The surface covered by the binder was one face of a REPA_OB_2 domain-containing protein from Spiruromorpha, a patch of mostly strand and loop in which greasy side chains sat among charged ones. The binder was an antibody Fv, a heavy and a light variable domain. None of the effects described below has been tested at the bench; structures and outcomes alike are computed predictions.

Target sequence: MSGEVVRPTSISQLLPNMKSVNLTFIVLDVGQSRRTPQGHDVRTIRVADPTGSVLMGVWNDVGDKICSGDIWRLRHHGHQLIKL

Starting binder, heavy and light chains: VH: DVQLQESGPSLVKPSQTLSLTCSVTGDSITMQLLSWIRKFPGNRLEYMGYVFGPGIKNYNPSLKSRISITRDTSKNQYYLDLNSVTTEDTATYYCANNGLLYWGQGTLVTVSA VL: DIVLTQSPATLSVTPGNSVSLSCRASQSIDYKLHWYQQKSHESPRLLIKYANRLLSGIPSRFSGSGSGTDFTLSINSVETEDFGMYFCQQNSVSTRTFGGGTKLEIK

Backbone model:
Amino acid sequence: MSGEVVRPTSISQLLPNMKSVNLTFIVLDVGQSRRTPQGHDVRTIRVADPTGSVLMGVWNDVGDKICSGDIWRLRHHGHQLIKL
Amino acid sequence: DVQLQESGPSLVKPSQTLSLTCSVTGDSITMQLLSWIRKFPGNRLEYMGYVFGPGIKNYNPSLKSRISITRDTSKNQYYLDLNSVTTEDTATYYCANNGLLYWGQGTLVTVSA
Amino acid sequence: DIVLTQSPATLSVTPGNSVSLSCRASQSIDYKLHWYQQKSHESPRLLIKYANRLLSGIPSRFSGSGSGTDFTLSINSVETEDFGMYFCQQNSVSTRTFGGGTKLEIK
């Protein structure tokens, strides 16, 4: 109900360890899945917005349904990925 | 309600460049992944590639030396240029966006001497 | 490149009967398989995304199943409007590819 007002973030504005992210992006390319030593699946996706592109890691079953051309939003301090 | 429409010549001679335009209405192309697809005689579909912006594009490796896909956001259009065509490039050409949800009607291009 | 093999190439069916169309991928593509219908003189029409997610406006007699390498499009009680070509398409990694298609025709 009460939403945290998080200002939109563009790819060009990304910094390491940002606390608050509201990033909307389109998926360009999806990499192969690989298994970590801890038993998790991870894949790298290339994503873009009008300000640039970046590589992003996605974990486990989230990546099973991410395709090129999809539009997603990343919220809640980088922990919530929502397909738009 | 995005709509796409292909336009360009229907006949191209071998060795020439095939140039097509996709005009997009109903939404801006700035946040769209813009694709070209072709269908050969015999119903085989081939994904040709996409553009999102300058330096943000990906082409089918089988075409990479001959293909260029570009866009003009001010006209809300994007373009296909295919160089050095042969009769094997005869196909119906489609533009489509994002996850290939919206397609143009297709335009038949015949490559013939 | 990921090869999608569709079978059969042609499927003859009497309206009212049910059919299943197969699409097999040369390597795992998770759920990233989409189904298109193309009738004569029309553009491809997306029916199902992510193996089993039916798009709004597509009749409920269409359904999809599978994951990994084996996928099926099912049509319960085929109607005369359903005849045409059916293509599967993947965009899991690298270059997107299409299957060779299955022609659904009246018996």

Residues were numbered sequentially along each chain. Those given with "heavy" or "light" belonged to the binder, and the rest to the target. In the starting model, the heavy chain covered Phe25, Ile26, Leu28, Asp49 and Pro50, while the light chain lay over Asp64, Ile66, Cys67 and Ser68, close to the basic residues Arg43 and Lys83. Each variant was compared with the parent, the best design up to that point.

The first variant combined heavy Tyr50 to Lys, light Tyr31 to Ile and light Ser92 to Thr. Heavy Tyr50, in CDR-H2, had packed against Leu28 and hydrogen-bonded to Asp29; light Tyr31 had no steady contact, and light Ser92 only grazed Val30. Engagement of the target by this variant was predicted to wane, so the parent stood. Heavy Lys50 formed a salt bridge with Asp29 but no longer packed on Leu28, light Ile31 lay on Asp64, and light Thr92 made only slight contacts. Loss of the aromatic ring from the greasy Leu28 may have outweighed the new charge pair.

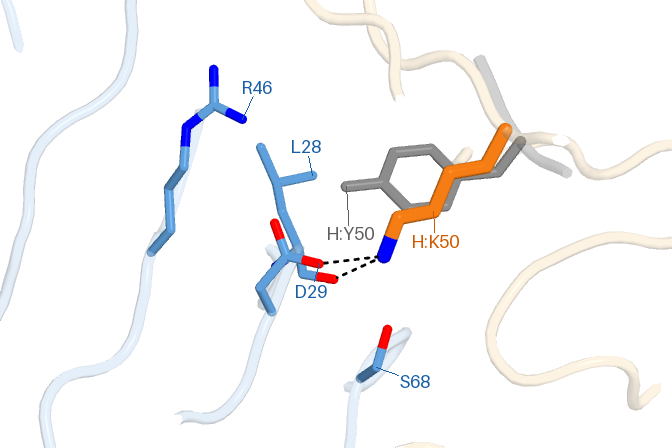
Heavy Tyr50 to Lys, with the old side chain in gray, the new one in orange and target residues Leu28, Asp29, Arg46 and Ser68 in blue. Dashes in these pictures mark polar contacts in a single prediction; the discussion ignores those that don't recur across predictions.

Three CDR-H2 swaps came next: heavy Tyr50 to Val, heavy Phe52 to His and heavy Ile56 to Val. In the parent, heavy Phe52 packed on Ile26, Leu28, Ala48 and Asp49, and heavy Ile56 on Leu28 and Ser53, beside the Tyr50 contacts already described. It was this triple variant whose binding was assessed, and that binding was predicted to be far weaker than the parent's. It was dropped. The model gave no reliable placement for the new side chains, so their contacts remained unknown; the shared loss of aromatic and greasy surface was a plausible cause.

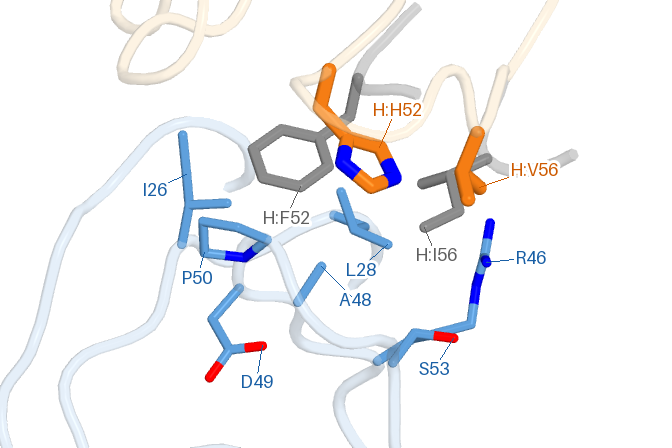
Heavy Phe52 to His and heavy Ile56 to Val, laid onto the earlier design's pose, near target residues Ile26, Leu28, Ala48, Asp49 and Ser53.

The next variant carried light Asp30 to Glu and light Ser92 to Leu. Light Asp30, in CDR-L1, paired with Arg43 but also lay close to the like-charged Asp64; light Ser92, in CDR-L3, touched Val30 only lightly. The variant was predicted to keep its affinity, and the parent was retained. Light Glu30 still paired with Arg43 and still sat near Asp64, while light Leu92 made the same slight contact as before. The unchanged charge probably accounted for the even result.

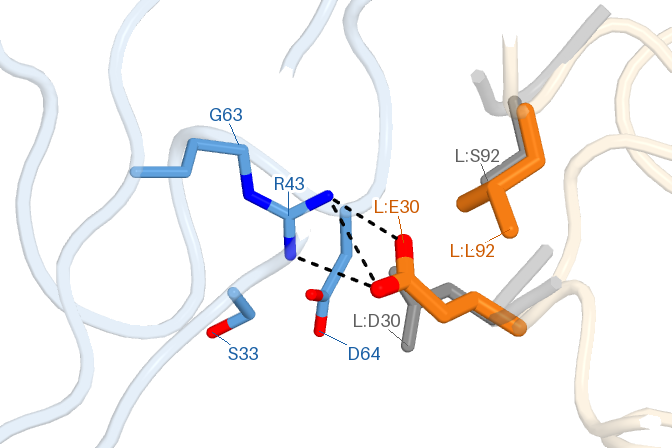
Light Asp30 to Glu and light Ser92 to Leu, with target residues Ser33, Arg43, Gly63 and Asp64.

Heavy Tyr50 to Met was then joined with light Asp30 to Val, replacing the ring over Leu28 and the acid beside Arg43. With both swaps in the binder, its complex with the target was expected to form far less readily, and neither was carried forward. No dependable pose was obtained. Both new side chains lacked the polar groups that had met Asp29 and Arg43, which may have contributed, though the two effects could not be separated.

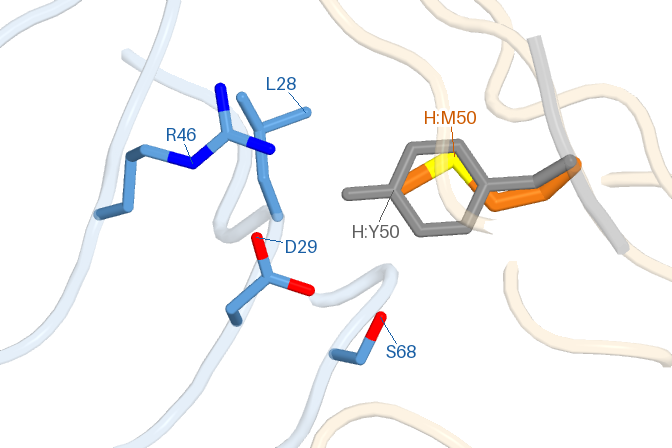
Heavy Tyr50 to Met, laid onto the earlier design's pose, near target residues Leu28, Asp29, Arg46 and Ser68.

Another triple variant held heavy Leu33 to Phe, light Lys49 to His and light Ser92 to Met. Heavy Leu33, in CDR-H1, packed on Leu28; light Lys49, a framework residue, lay near the like-charged Lys83; light Ser92 grazed Val30. Compared with the parent, the three swaps produced much looser binding in the prediction, and the parent stayed in place. The new contacts could not be modelled with confidence. The larger heavy Phe33 may have fitted poorly, but nothing isolated its part.

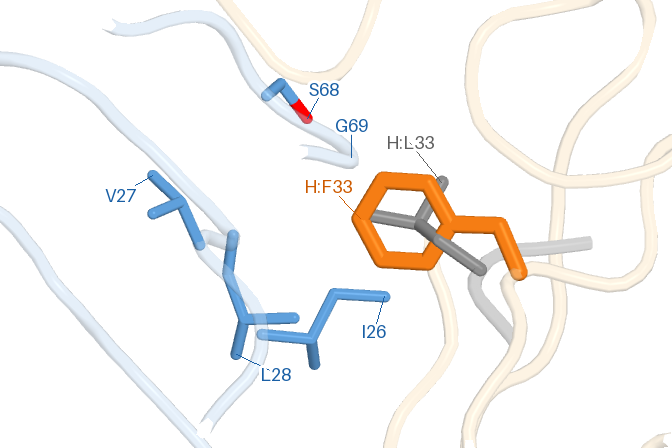
Heavy Leu33 to Phe, with target residues Ile26, Val27, Leu28, Ser68 and Gly69.

Heavy Ile56 to Val returned, now with light Asn91 to Thr. Heavy Ile56 packed on Leu28 and Ser53; light Asn91, in CDR-L3, packed on Cys67 and its side chain hydrogen-bonded to the backbone of Ser68. Engagement of the target by this variant was predicted to weaken, and it was set aside. Heavy Val56 kept Leu28 but lost Ser53, and light Thr91 only brushed Val30 and Cys67. The shorter side chains probably reached less of the surface.

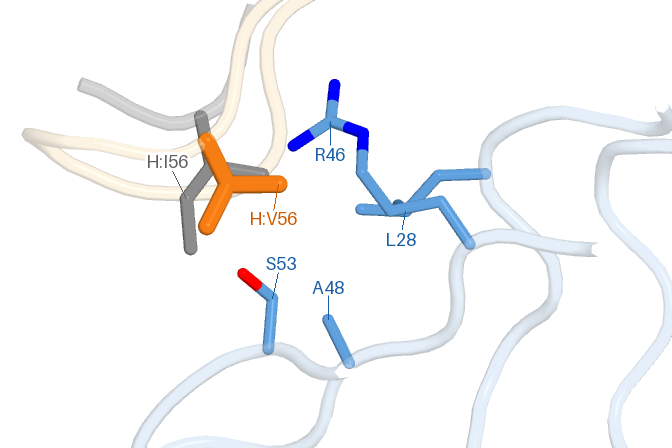
Heavy Ile56 to Val, with target residues Leu28, Arg46, Ala48 and Ser53.

The same light-chain position was then changed differently, in light Asn91 to Arg, together with heavy Ile29 to Leu. Heavy Ile29 had no steady contact with the target. It was the variant with these two swaps whose binding was assessed, and that binding was predicted to be stronger than the parent's; both swaps passed into a new parent. Light Arg91 kept its packing on Cys67 and its side-chain bond to the Ser68 backbone, and a backbone-to-backbone hydrogen bond with Ser68 appeared. Heavy Leu29 still touched nothing. The longer, polar arginine was the likelier contributor, although the pair was not separated.

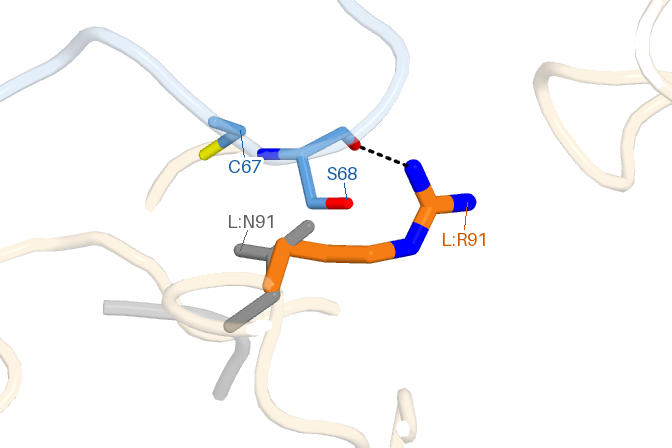
Light Asn91 to Arg, with target residues Cys67 and Ser68.

On this parent, light Asp30 to His, light Arg53 to Glu and light Ser92 to Gly were combined. Light Asp30 still faced both Arg43 and Asp64, light Arg53 in CDR-L2 sat near the like-charged Lys65 and Lys83, and light Ser92 hydrogen-bonded to the Val30 backbone. The variant was predicted to gain affinity, and all three swaps were kept. Light His30 hydrogen-bonded to and packed on Asp64, light Glu53 formed a salt bridge with Lys65, and light Gly92 touched its neighbors only lightly. Relief of like-charge contacts at positions 30 and 53 may explain the gain.

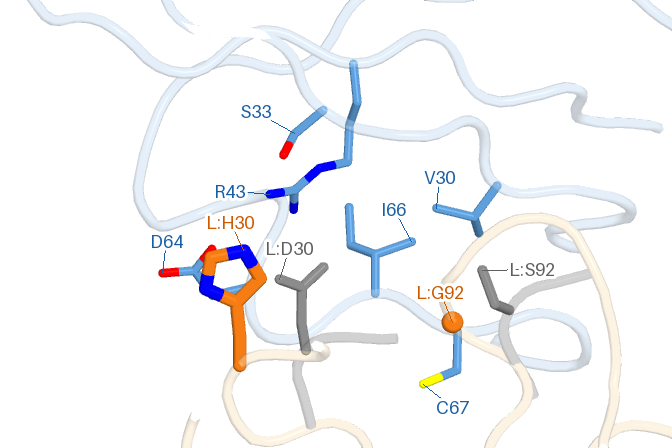
Light Asp30 to His and light Ser92 to Gly, with target residues Val30, Ser33, Arg43, Asp64, Ile66 and Cys67.

Two of those positions changed again, through light His30 to Arg and light Gly92 to Tyr, replacing the histidine on Asp64 and the lightly touching glycine. With these swaps, the complex was expected to form far less readily, and the parent was left unaltered. Light Arg30 paired with Asp41 and Asp64 but lay near Arg43, while light Tyr92 packed on Arg43. The backbone hydrogen bond between light Arg91 and Ser68 disappeared. Repulsion from Arg43 may have offset the new salt bridges.

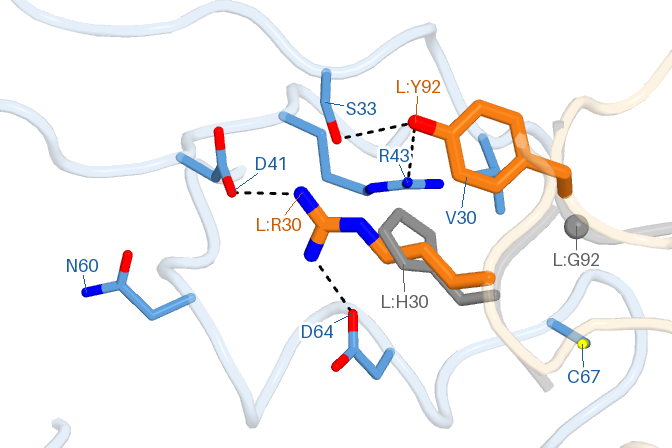
Light His30 to Arg and light Gly92 to Tyr, with target residues Val30, Asp41, Arg43, Asp64 and Cys67.

Heavy Pro54 to Ser was next paired with light Arg96 to Pro. Heavy Pro54 had no steady contact; light Arg96, in CDR-L3, formed a salt bridge with Asp29 and hydrogen bonds to Ser68 and the Leu28 backbone. Against the parent, the two swaps produced tighter binding in the prediction, and both were carried forward. Yet heavy Ser54 only grazed Pro50 and light Pro96 only grazed Ser68. Elsewhere, heavy Gly99 gained a backbone hydrogen bond with Gly69. The contacts did not account for the improvement, given the polar bonds lost.

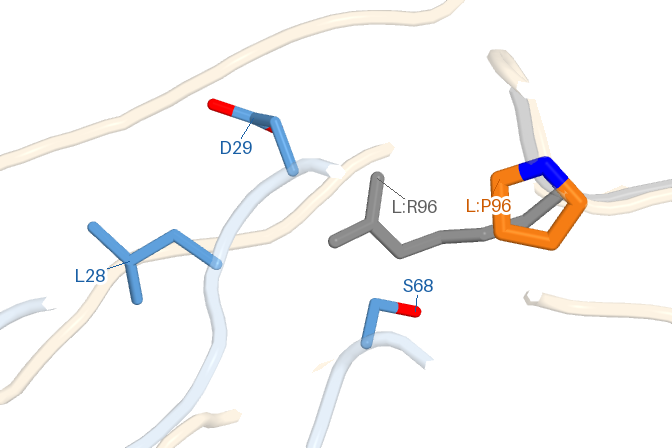
Light Arg96 to Pro, with target residues Leu28, Asp29 and Ser68.

Light Lys32 to His and light Tyr50 to Phe followed. The lysine side chain bonded to the backbones of Gly63 and Ile66 and packed on Asp64 and Cys67, despite lying near Arg43. Light Tyr50 packed on Lys65, Cys67 and Lys83 and hydrogen-bonded to Asp70 and to the backbones of Lys65 and Cys67. Engagement by this variant was predicted to decline, and the parent remained. Light His32 bonded to Arg43 and the Gly63 backbone, while light Phe50 retained packing but no hydrogen bonds. Loss of the tyrosine hydroxyl was one likely cost.

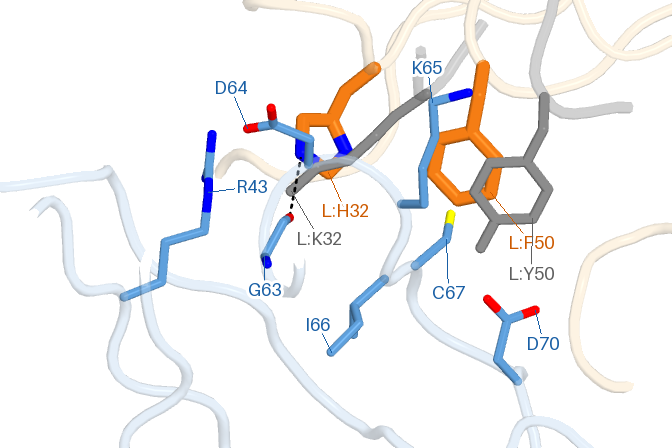
Light Lys32 to His and light Tyr50 to Phe, with target residues Arg43, Gly63, Asp64, Lys65, Ile66, Cys67 and Asp70.

A further variant joined heavy Ser54 to Gly, light His30 to Tyr and light Val93 to Leu. Before the change, heavy Ser54 grazed Pro50, light His30 packed on Asp64 and light Val93 packed on Gln32. It was this variant whose binding was assessed, and that binding was predicted to be weaker than the parent's; no swap was kept. Light Tyr30 and light Leu93 packed on the same residues as before, and heavy Gly54 merely lost its slight touch. These local contacts offered no clear explanation.

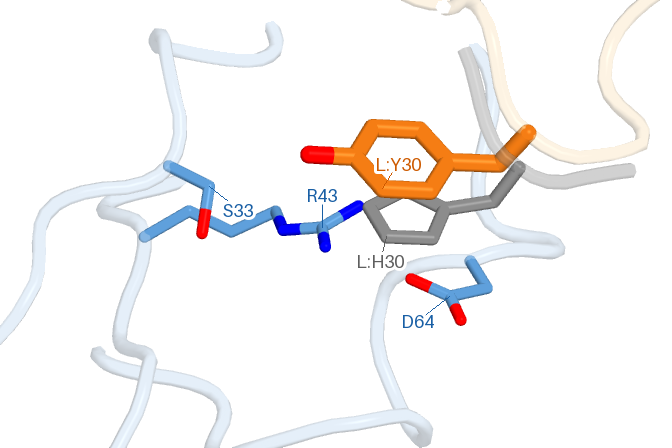
Light His30 to Tyr, with target residues Ser33, Arg43 and Asp64.

Heavy Met31 to Thr and light Tyr50 to Asp altered both chains. Heavy Met31, in CDR-H1, packed broadly on Thr24, Phe25, Ile26, Asp49 and Pro50, and light Tyr50 held the contacts listed above. The variant was predicted to lose much of its affinity, and the parent was kept. Heavy Thr31 had no steady contact, and light Asp50 had only a salt bridge with Lys83. One charge pair probably could not replace so much packing, though the shares of the two swaps were unresolved.

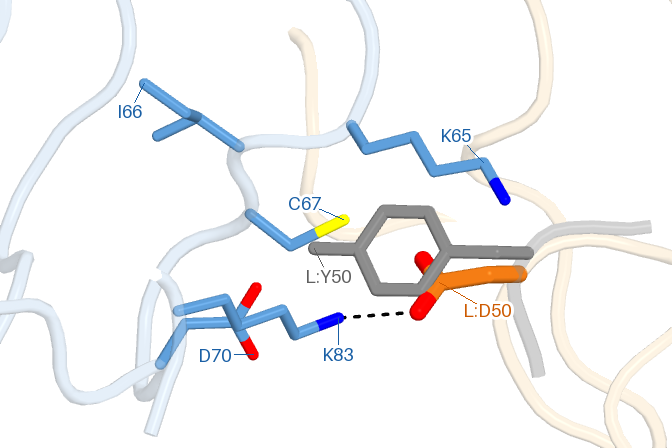
Light Tyr50 to Asp, with target residues Lys65, Ile66, Cys67, Asp70 and Lys83.

Heavy Ser54 to Phe, light Gln27 to Thr and light Glu53 to Gln were then tried together. Their old contacts were a light touch on Pro50, a hydrogen bond to Gln32 and a salt bridge with Lys65, respectively. With all three swaps, the complex was expected to form about as readily as before, and the parent was not replaced. Heavy Phe54 still only grazed Pro50, while light Thr27 and light Gln53 had no steady contact. The lost polar contacts may have contributed little in this setting.

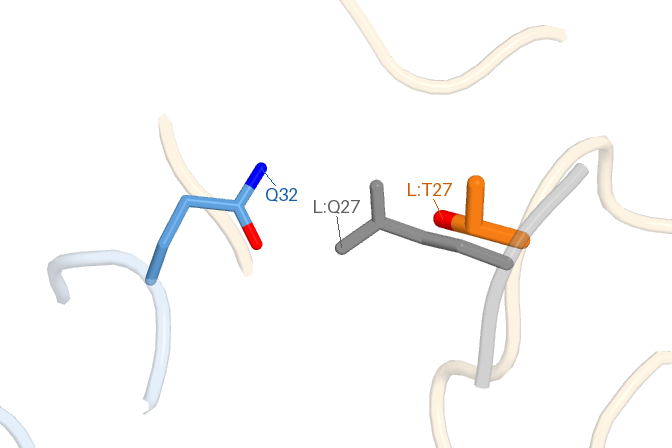
Light Gln27 to Thr, with target residue Gln32.

Light Lys32 to Arg was combined with light Arg91 to Ala. The lysine held the Gly63 and Ile66 backbones; light Arg91 packed on Cys67, formed a salt bridge with Asp70 and hydrogen-bonded to Ser68 through both backbone and side chain. Relative to the parent, the pair produced looser binding in the prediction and was discarded. Light Arg32 kept only the Gly63 backbone bond and its proximity to Arg43, and light Ala91 kept only packing on Cys67. The small, uncharged alanine could not replace the arginine's polar contacts, a likely part of the loss.

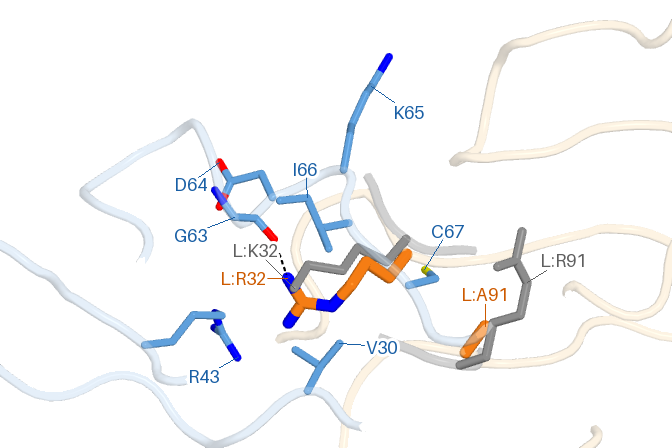
Light Lys32 to Arg and light Arg91 to Ala, with target residues Arg43, Gly63, Asp64, Ile66 and Cys67.

Light His30 to Tyr and light Lys32 to His, each seen earlier in other company, were next placed together, altering the packing on Asp64 and the lysine's backbone bonds. Engagement of the target was predicted to diminish, and the parent persisted. Light Tyr30 moved onto Ser33 and Arg43, whereas light His32 bonded to the backbones of Gly63, Asp64 and Ile66 and still packed on Asp64 and Cys67. With so many contacts preserved, the decline was not readily explained.

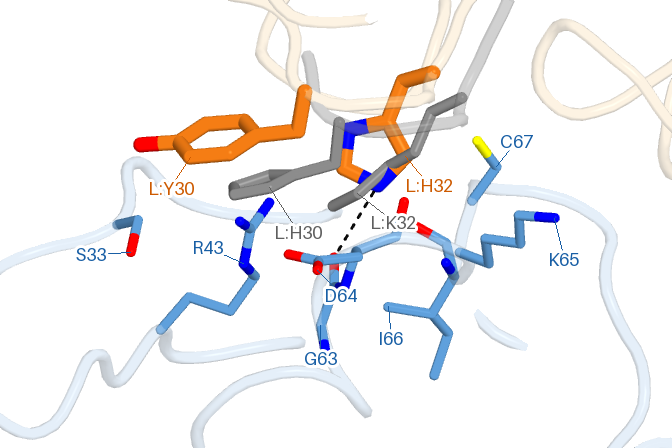
Light His30 to Tyr and light Lys32 to His, with target residues Ser33, Arg43, Gly63, Asp64, Ile66 and Cys67.

Light Glu53 to Gln was also combined with light Arg91 to Tyr, affecting the salt bridge with Lys65 and the arginine's contacts with Cys67, Ser68 and Asp70. It was this double variant whose binding was assessed, and that binding was predicted to be far weaker than the parent's, so neither swap was adopted. Light Gln53 barely met Lys65; light Tyr91 packed on Cys67 and Ser68 and hydrogen-bonded to Ser68, but lacked the link to Asp70. Losing the arginine's charge was a plausible contributor.

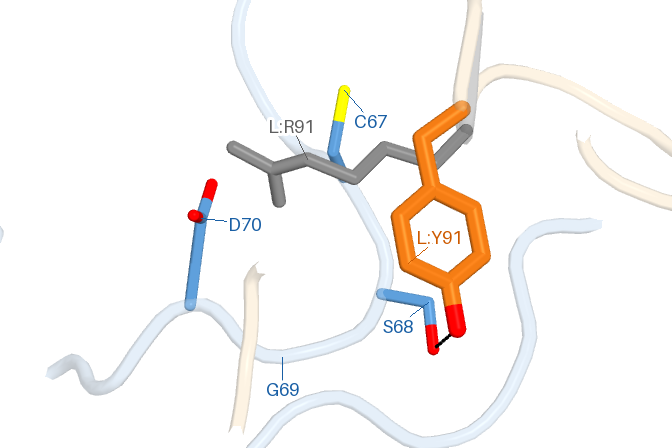
Light Arg91 to Tyr, with target residues Cys67, Ser68, Gly69 and Asp70.

The best design overall was therefore the parent established by heavy Pro54 to Ser and light Arg96 to Pro. It also carried heavy Ile29 to Leu and light Asp30 to His, Arg53 to Glu, Asn91 to Arg and Ser92 to Gly, and was predicted to bind far more strongly than the starting binder.

Best design, heavy and light chains: VH: DVQLQESGPSLVKPSQTLSLTCSVTGDSLTMQLLSWIRKFPGNRLEYMGYVFGSGIKNYNPSLKSRISITRDTSKNQYYLDLNSVTTEDTATYYCANNGLLYWGQGTLVTVSA VL: DIVLTQSPATLSVTPGNSVSLSCRASQSIHYKLHWYQQKSHESPRLLIKYANELLSGIPSRFSGSGSGTDFTLSINSVETEDFGMYFCQQRGVSTPTFGGGTKLEIK

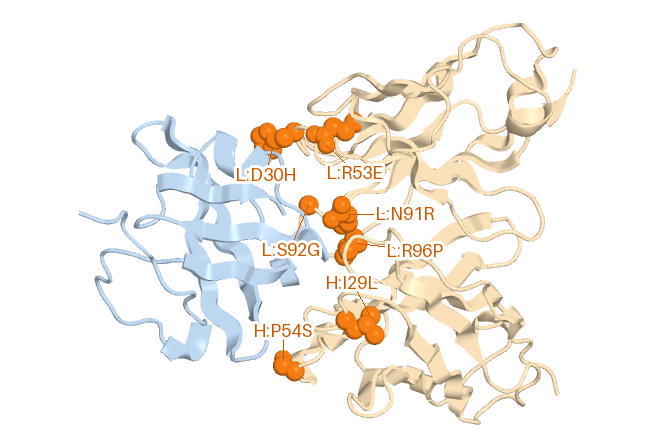
The whole final complex, with the target in pale blue, the binder in pale orange and the side chains that differ from the start as orange spheres.

Taken together, the predictions favored a binder whose heavy chain presented a greasy, partly aromatic surface to Phe25, Ile26 and Leu28. Heavy Tyr50 appeared to need both its ring and its polar group, since Lys, Val and Met all accompanied losses. Heavy Met31, Phe52 and Ile56 were best left large and nonpolar, although every test of them involved other swaps. On the light chain, position 91 favored a long, positively charged side chain near Ser68 and Asp70: Arg accompanied a gain, and Thr, Ala and Tyr accompanied losses. Light Lys32 and light Tyr50 were also best retained, the first for its reach to target backbone, the second for combining a ring with a hydroxyl.

Position 30 of the light chain, between Arg43 and Asp64, favored His; Arg, Tyr and Val appeared only in weaker variants, and Glu merely matched Asp. At light position 53, Glu replaced a like-charged Arg in an improved variant, but its salt bridge seemed dispensable in one later combination. Light position 92 accepted Gly, while the bulky Met and Tyr appeared in much weaker variants; Leu was tolerated. The benefit of light Pro96 remained unexplained. The predictions thus advised against trading broad packing for a single charge pair, and against placing positive charge beside Arg43 without a compensating contact, with the reservation that nearly every lesson rested on swaps made together.